Researcher: The target is cellular retinoic acid-binding protein 2-like isoform X2 from Lineus longissimus, possibly just one domain: MPVNLSGTWKPVSSENFEELGNKLGVSSIKISAAKGGEQAITQTGDNLEHVKVVTTAAVVFKKTSEYTVGVPFEDKDPADNVWKCNASWEGDSLVVNAECEKKNFKQVITRKMEGAEMVMTYELTAPDGNLKCTRRFQKKD

The starting design is an 82-residue minibinder: SEELRMAQAYLATLSPERRARMERLAARIKRYIERGDTRRLRRAVARMSESDFLAVIGILVDKGDDAAGKALIDTYNGLMFQ

The predicted pose of the binder on its target:
């Protein structure tokens, strides 16, 4: 069932974001910039299946991801790891299953509404240990 | 990298006079960080325009000063999320 996450979202809490960034090989300056990042999400199409996410922080960080739910895509993280991705609707959640073949990483990235907050989780599976990051966002007017 | 390219590109647009002012500001910011003067650092960051912040980050990135860049961004984020 499609969920409508369109809007501009301000981060209000993050758990294990630095740890996730370090695990992925992201530089500390990029981790700090991304942690403050607002997400502008645009969903279009009859079933909200076309998703564009623009993350911007402190005017110094910008990352764009675009995809269609159900259509395989590739994306890069801030450490330039390449992820083979597939997005799906799972319950009330927008879910991206991602695999980085070079590092043998798998990641499940979930966005869902909990009350007025968008909750984003990253569940990383890696050869040397797993990690879960949780971030909460509030919608800007 | 692509994510920080905006700061570096912005830096290339500055007049020599503004570039010189931003270099002096970056040096002062770095001194506050090195001395652990968090009160002065927070005050300086609170007074920065977004364009000042972008220029100073660009300068620190060009110098490869990752620690100072991180400290400056963390301070900016602390002001934005309180």
């Amino acid at each position: 069932m499609p969920v409508n996450l369109s809007g501009t979202w301000k981060p209000v809490s993050s758990e294990n974001f630095e740890e996730l960034g370090n695990k992925l090989g992201v530089s500390s300056i990029k981790i700090s910039a991304a942690k403050g990042g607002e997400q502008a999400i645009t969903q279009t199409g009859d079933n909200l299946e076309h998703v564009k996410v623009v993350t911007t922080a402190a005017v110094v960080f910008k990352k764009t991801s675009e995809y269609t739910v159900g259509v395989p895509f590739e994306d890069k993280d801030p450490a330039d790891n390449v992820w083979k991705c597939n997005a799906s609707w799972e319950g009330d959640s927008l879910v991206v299953n991602a695999e980085c073949e070079k590092k043998n990483f798998k990641q499940v990235i979930t966005r869902k509404m909990e009350g007025a907050e968008m909750v984003m989780t990253y569940e990383l599976t890696a050869p040397d240990g797993n990690l879960k990051c949780t971030r909460r966002f509030q919608k800007k007017d | 990298s692509e994510e920080l390219r905006m700061a570096q590109a912005y830096l290339a647009t500055l007049s020599p006079e503004r570039r010189a002012r931003m270099e002096r500001l970056a040096a002062r910011i770095k001194r506050y960080i090195e001395r652990g003067d968090t009160r002065r650092l927070r005050r300086a960051v609170a007074r920065m325009s977004e364009s000042d912040f972008l220029a100073v980050i660009g300068i620190l990135v060009d110098k490869g000063d990752d620690a100072a860049g991180k400290a400056l961004i963390d301070t900016y984020n602390g002001l934005m999320f309180q």

How does it sit?

Modeller: The model cannot place it reliably. All structures and outcomes here are computed predictions, not laboratory measurements.

Researcher: What about glycine in place of the binder's Ser51, in helix 4?

Modeller: It ranks about the same. Neither version settles on the target, and serine stays.

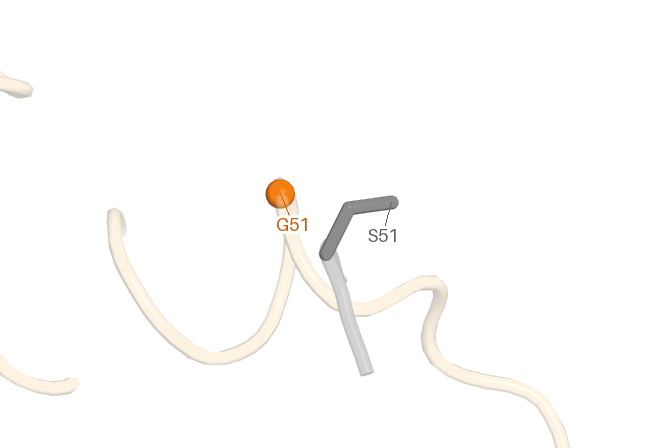
Glycine in place of Ser51, with no target residue nearby; close-ups show old side chains gray, new ones orange and target residues blue. Throughout, dashed lines are the polar contacts of just the one model drawn; the text goes by what most predictions agree on, which may be fewer bonds.

Researcher: Glutamate in place of Asp66, aspartate of Gly69, arginine of Lys70 and glutamine of Phe81?

Modeller: That candidate ranks worse. Without a dependable pose, contacts cannot explain why.

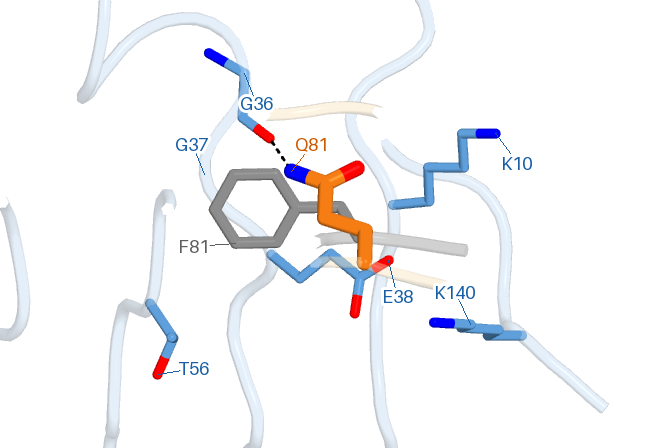
Glutamine in place of Phe81 near target Lys10, Gly36 and Glu38, with the old binder overlaid on the new pose.

Researcher: Histidine in place of Phe53?

Modeller: It is a poorer predicted binder. Helix 4 trades a hydrophobic ring for a polar one, but the placement remains too uncertain to interpret.

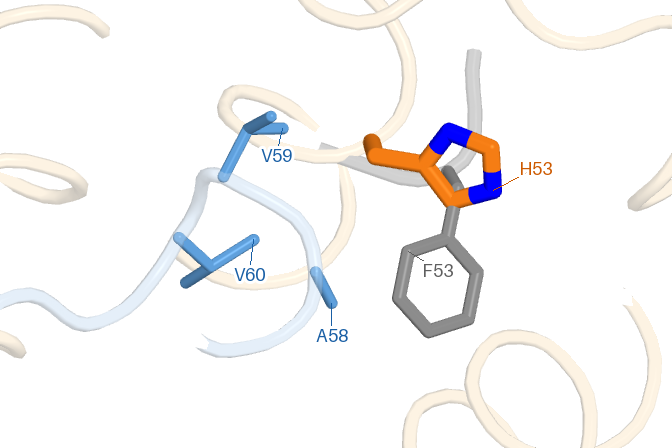
Histidine in place of Phe53, with target Ala58, Val59 and Val60.

Researcher: Phenylalanine in place of Tyr10, and glutamine in place of Leu54?

Modeller: This candidate is far more likely to bind, by the model, and becomes the current lead. A pose emerges with both new residues, from helices 1 and 4, against the target's loop residue Val59. Dropping tyrosine's hydroxyl may suit that nonpolar side chain, though the replacements arrive together.

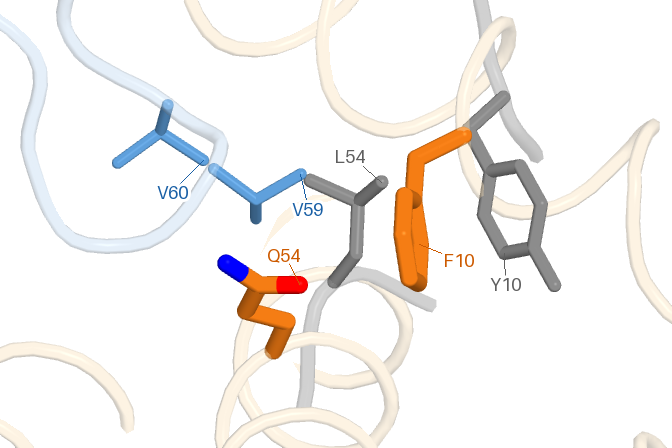
Phenylalanine in place of Tyr10 and glutamine of Leu54, with target Val59 and Val60.

Researcher: Alanine in place of Gly58, lysine of Tyr76, phenylalanine of Gly78 and glutamine of Met80?

Modeller: They are predicted to stabilize the complex, and all four carry forward. In helix 5, Met80 only brushed target Pro11 and Gly36, whereas glutamine lies against target Lys10 and hydrogen-bonds to Pro11's backbone. Binder Phe81 also gains contact with target Ser13.

Position 58 still just grazes target Val59, while 76 and 78 make no lasting target contact. Replacing glycines may steady the helices, but no single replacement can be credited.

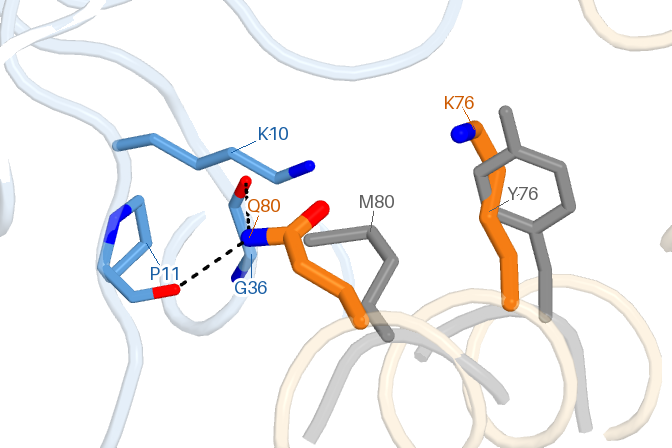
Glutamine in place of Met80 and lysine of Tyr76, with target Lys10, Pro11 and Gly36.

Researcher: Alanine in place of Leu4?

Modeller: The ranking hardly moves. Neither side chain engages the target consistently from this spot in helix 1, and leucine stays.

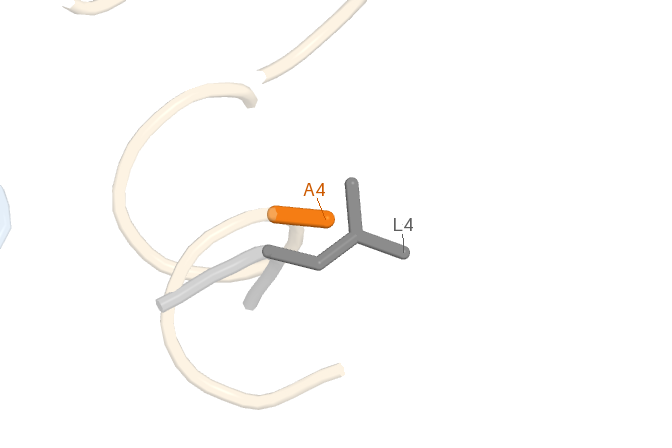
Alanine in place of Leu4, with no target residue nearby.

Researcher: Arginine in place of Gln80?

Modeller: It is an equally good predicted binder, roughly, so glutamine remains. Arginine rests on target Gly36, giving up the Lys10 contact and the hydrogen bond to Pro11. That bond therefore seems dispensable.

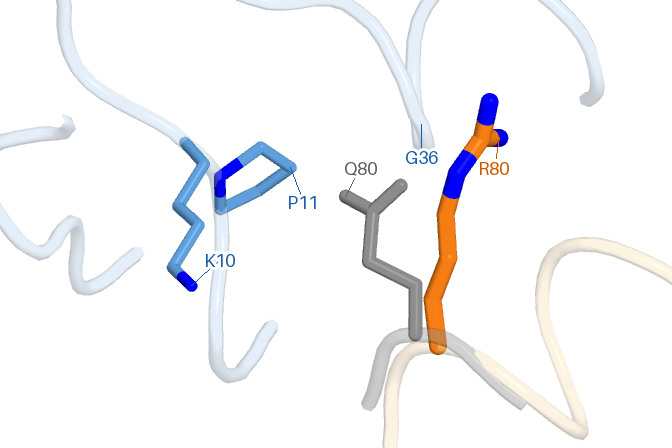
Arginine in place of Gln80, with target Lys10, Pro11 and Gly36.

Researcher: Tyrosine in place of Glu3, histidine of Met6, tyrosine of Phe10 and histidine of Gln80?

Modeller: The candidate ranks worse than the current lead. Tyr3 reaches target Phe61 but cannot keep glutamate's salt bridge to target Lys30. His6 loses methionine's contact with that Phe61, Tyr10 stays on target Val59, and His80 keeps its backbone bond but leaves target Lys10.

Binder Gln54 gains contacts with the target's Ala58–Val59 loop, yet binder Phe53, Ile57 and Ile73 lose theirs. Poorer hydrophobic packing is a plausible cause.

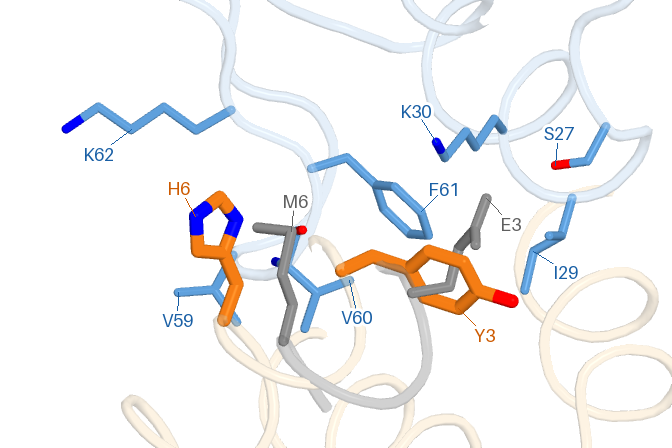
Tyrosine in place of Glu3 and histidine of Met6, with target Lys30, Val60 and Phe61.

Researcher: Aspartate in place of Glu3, alone?

Modeller: That is predicted to destabilize the complex. The salt bridge survives, but the shorter side chain no longer nestles against target Lys30 and Val60. Binder Phe53, Ile57 and Ile73 again lose their loop contacts. Charge alone appears insufficient here.

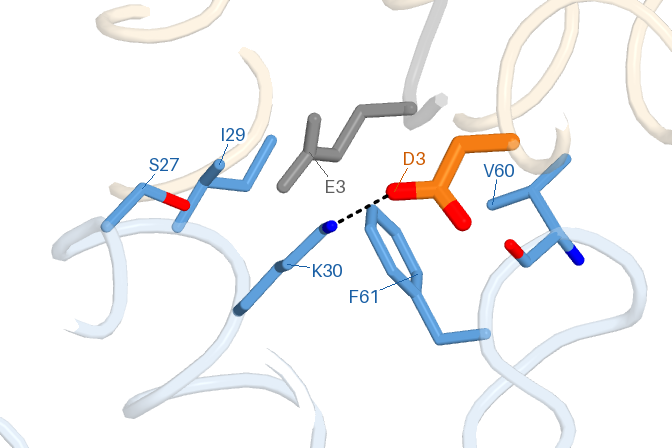
Aspartate in place of Glu3, with target Lys30 and Val60.

Researcher: Glutamate in place of Asp74, and arginine in place of Asn77?

Modeller: The result is a much poorer predicted binder. Position 74 still hydrogen-bonds to the target's helical Ser32, and 77 to its backbone. However, binder Phe53, Ile57 and Lys70 lose their packing against target Ala58, Val59 and Ile29, respectively. Longer side chains may preserve the bonds while holding neighbouring surfaces apart.

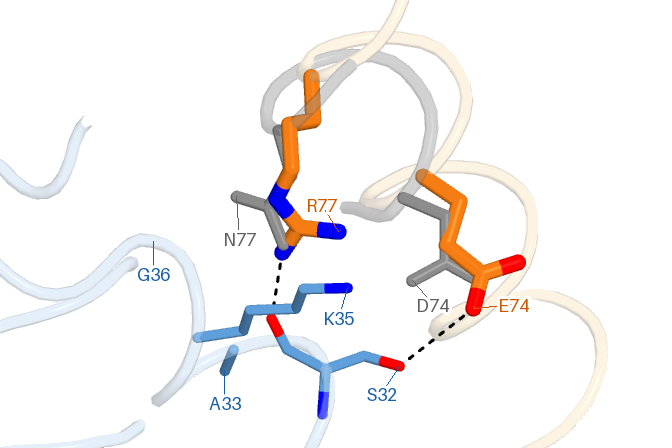
Glutamate in place of Asp74 and arginine of Asn77, with target Ser32, Ala33 and Lys35.

Researcher: Tyrosine in place of Asp66, isoleucine of Lys70, alanine of Asp74 and tyrosine of Phe81?

Modeller: By the model, this is less likely to bind. Positions 66 and 70 stay against target Ile29, but Ile70 and Ala74 cannot supply the old side-chain hydrogen bonds to target Ser32. Binder Glu3 also loses its salt bridge. Tyr81 keeps its packing and adds hydrogen bonds to target Ser14 and the backbone of Lys35, which apparently do not compensate.

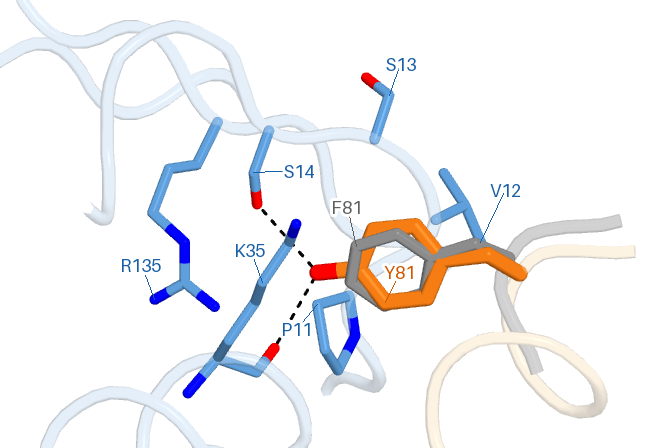
Tyrosine in place of Phe81, with target Pro11, Val12, Ser13, Ser14 and Lys35.

Researcher: Leucine in place of Gln54, restoring the original residue?

Modeller: It is a better predicted binder and becomes the current lead. Glutamine touched target Val59; leucine also covers target Ala58, probably a better match for this nonpolar loop. Binder Glu2 gains contact with target Phe61, although binder Glu3 lets go of target Lys30, and binder Phe53 of Ala58. This suggests that the earlier large gain owed more to Phe10 than to glutamine.

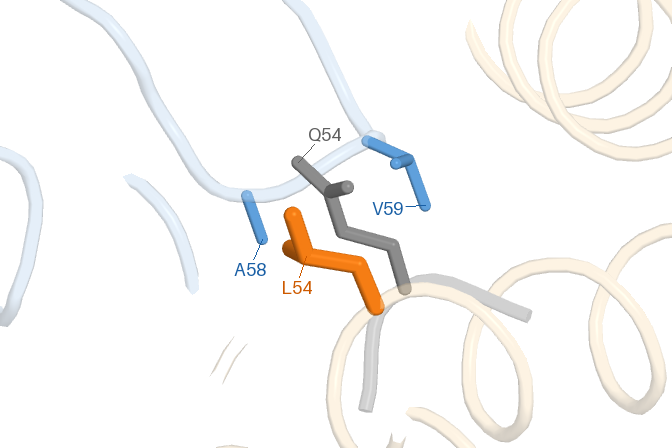
Leucine in place of Gln54, with target Ala58 and Val59.

Researcher: Leucine in place of Ile73?

Modeller: Predicted stability is essentially unchanged, and isoleucine stays. These similarly sized hydrophobic residues both fit against target Ile29, Ser32 and Ala33. Binder Lys70 loses contact with Ile29, and binder Gln80 a hydrogen bond to target Gly36's backbone, at little apparent cost.

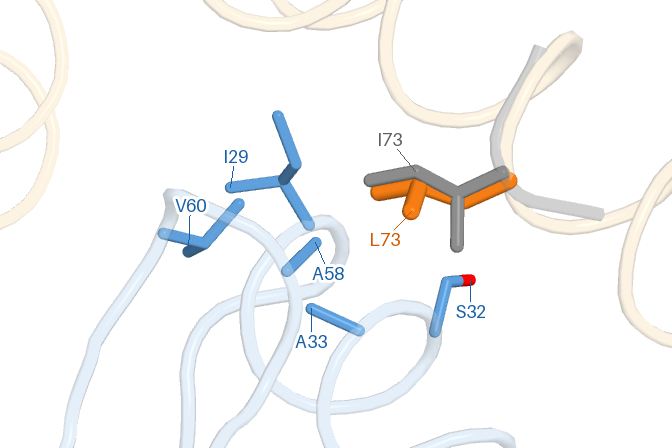
Leucine in place of Ile73, with target Ile29, Ser32 and Ala33.

Researcher: Leucine in place of Ala7?

Modeller: It ranks worse. Alanine skims target Val59, and leucine makes fuller contact. But binder Glu2 loses target Phe61 and its salt bridge to target Lys30, which passes to binder Glu3. Binder Gln80 also loses its bond to target Gly36. The extra bulk may nudge helix 1 out of position.

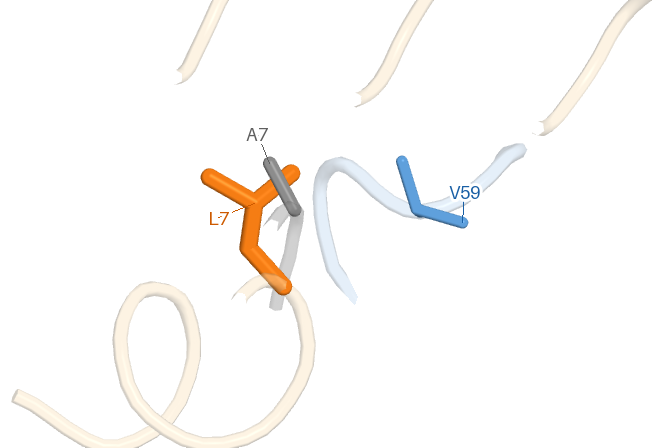
Leucine in place of Ala7, with target Val59.

Researcher: Threonine in place of Glu3, methionine of Ala7, tryptophan of Phe10 and tyrosine of Leu54?

Modeller: Together they are predicted to destabilize the complex. Thr3 adds a hydrogen bond to target Val60's backbone, Met7 lies against target Val59 and Val60, and Trp10 and Tyr54 keep their predecessors' loop contacts. Yet binder Met6 leaves Val59, and binder Glu2 again loses Phe61 and its salt bridge. Three larger side chains may crowd the loop.

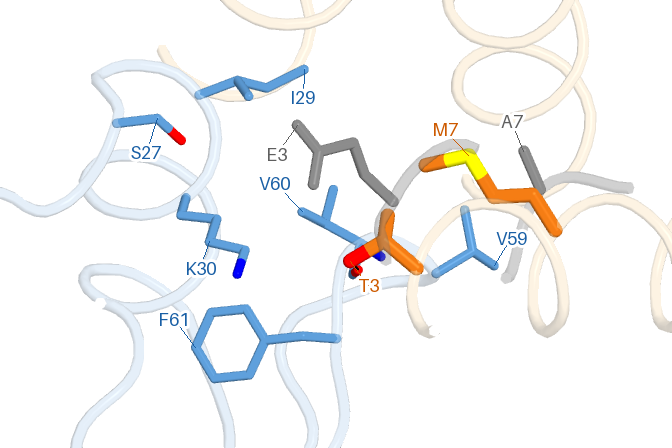
Threonine in place of Glu3 and methionine of Ala7, with target Lys30, Val59, Val60 and Phe61.

Researcher: Asparagine in place of Ile57, glutamate of Asp66, valine of Ile73 and threonine of Asp74?

Modeller: This candidate ranks far worse, and the pose shifts. Asn57 leaves target Val59 to hydrogen-bond with target Ser28 and Ser32. Val73 moves from the target's Ile29–Ala33 stretch to its Glu18 and Ser28, and Glu66 loses steady target contact. Binder positions 70 and 74 both lose their bonds to Ser32. Weakening two hydrophobic anchors may let the binder slide.

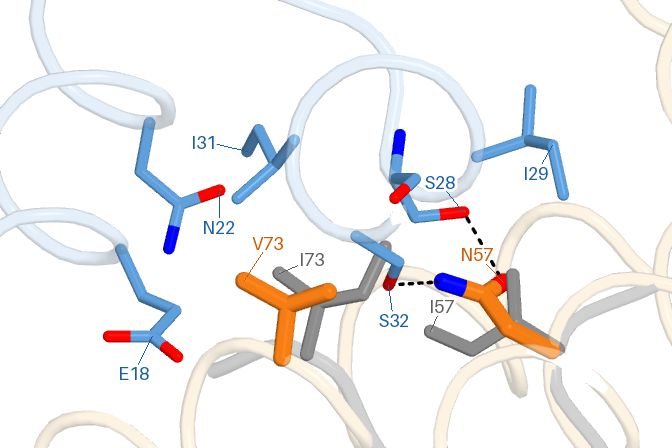
Asparagine in place of Ile57 and valine of Ile73 near target Glu18, Ser28 and Ser32, with the old binder overlaid on the new pose.

Researcher: Which design is best overall?

Modeller: The candidate with Leu54 restored, which ranks far better than the start and has a confidently predicted interface. It carries Phe10, Ala58, Lys76, Phe78 and Gln80: SEELRMAQAFLATLSPERRARMERLAARIKRYIERGDTRRLRRAVARMSESDFLAVIAILVDKGDDAAGKALIDTKNFLQFQ

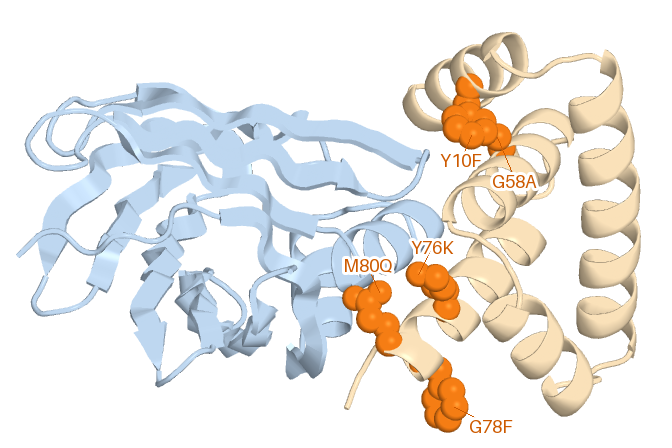
The final complex, with the target pale blue, the binder pale orange and side chains differing from the start as orange spheres.

Researcher: What does this target want from a binder?

Modeller: The predictions favor nonpolar side chains around the target's Ala58–Phe61 stretch, supplied by binder Met6, Phe10, Leu54 and Ile57, with a small residue at 7. Nearby, binder Glu2 pairs with target Lys30, and binder Glu3 rests on target Val60.

Along the target's helix, they favor isoleucine or leucine at binder position 73, Asp66 against target Ile29, and Lys70, Asp74 and Asn77 hydrogen-bonding to target Ser32. Binder Phe81 covers the target's Pro11–Ser13 strand and Lys35, binder Gln82 pairs backbones with target Val12, and position 80 accepts glutamine or arginine.

They argue against crowding target Val59, shortening binder Glu3 to aspartate, lengthening positions 74 and 77 together, and trading hydrophobic anchors for extra hydrogen bonds, though several of these lessons rest on grouped replacements.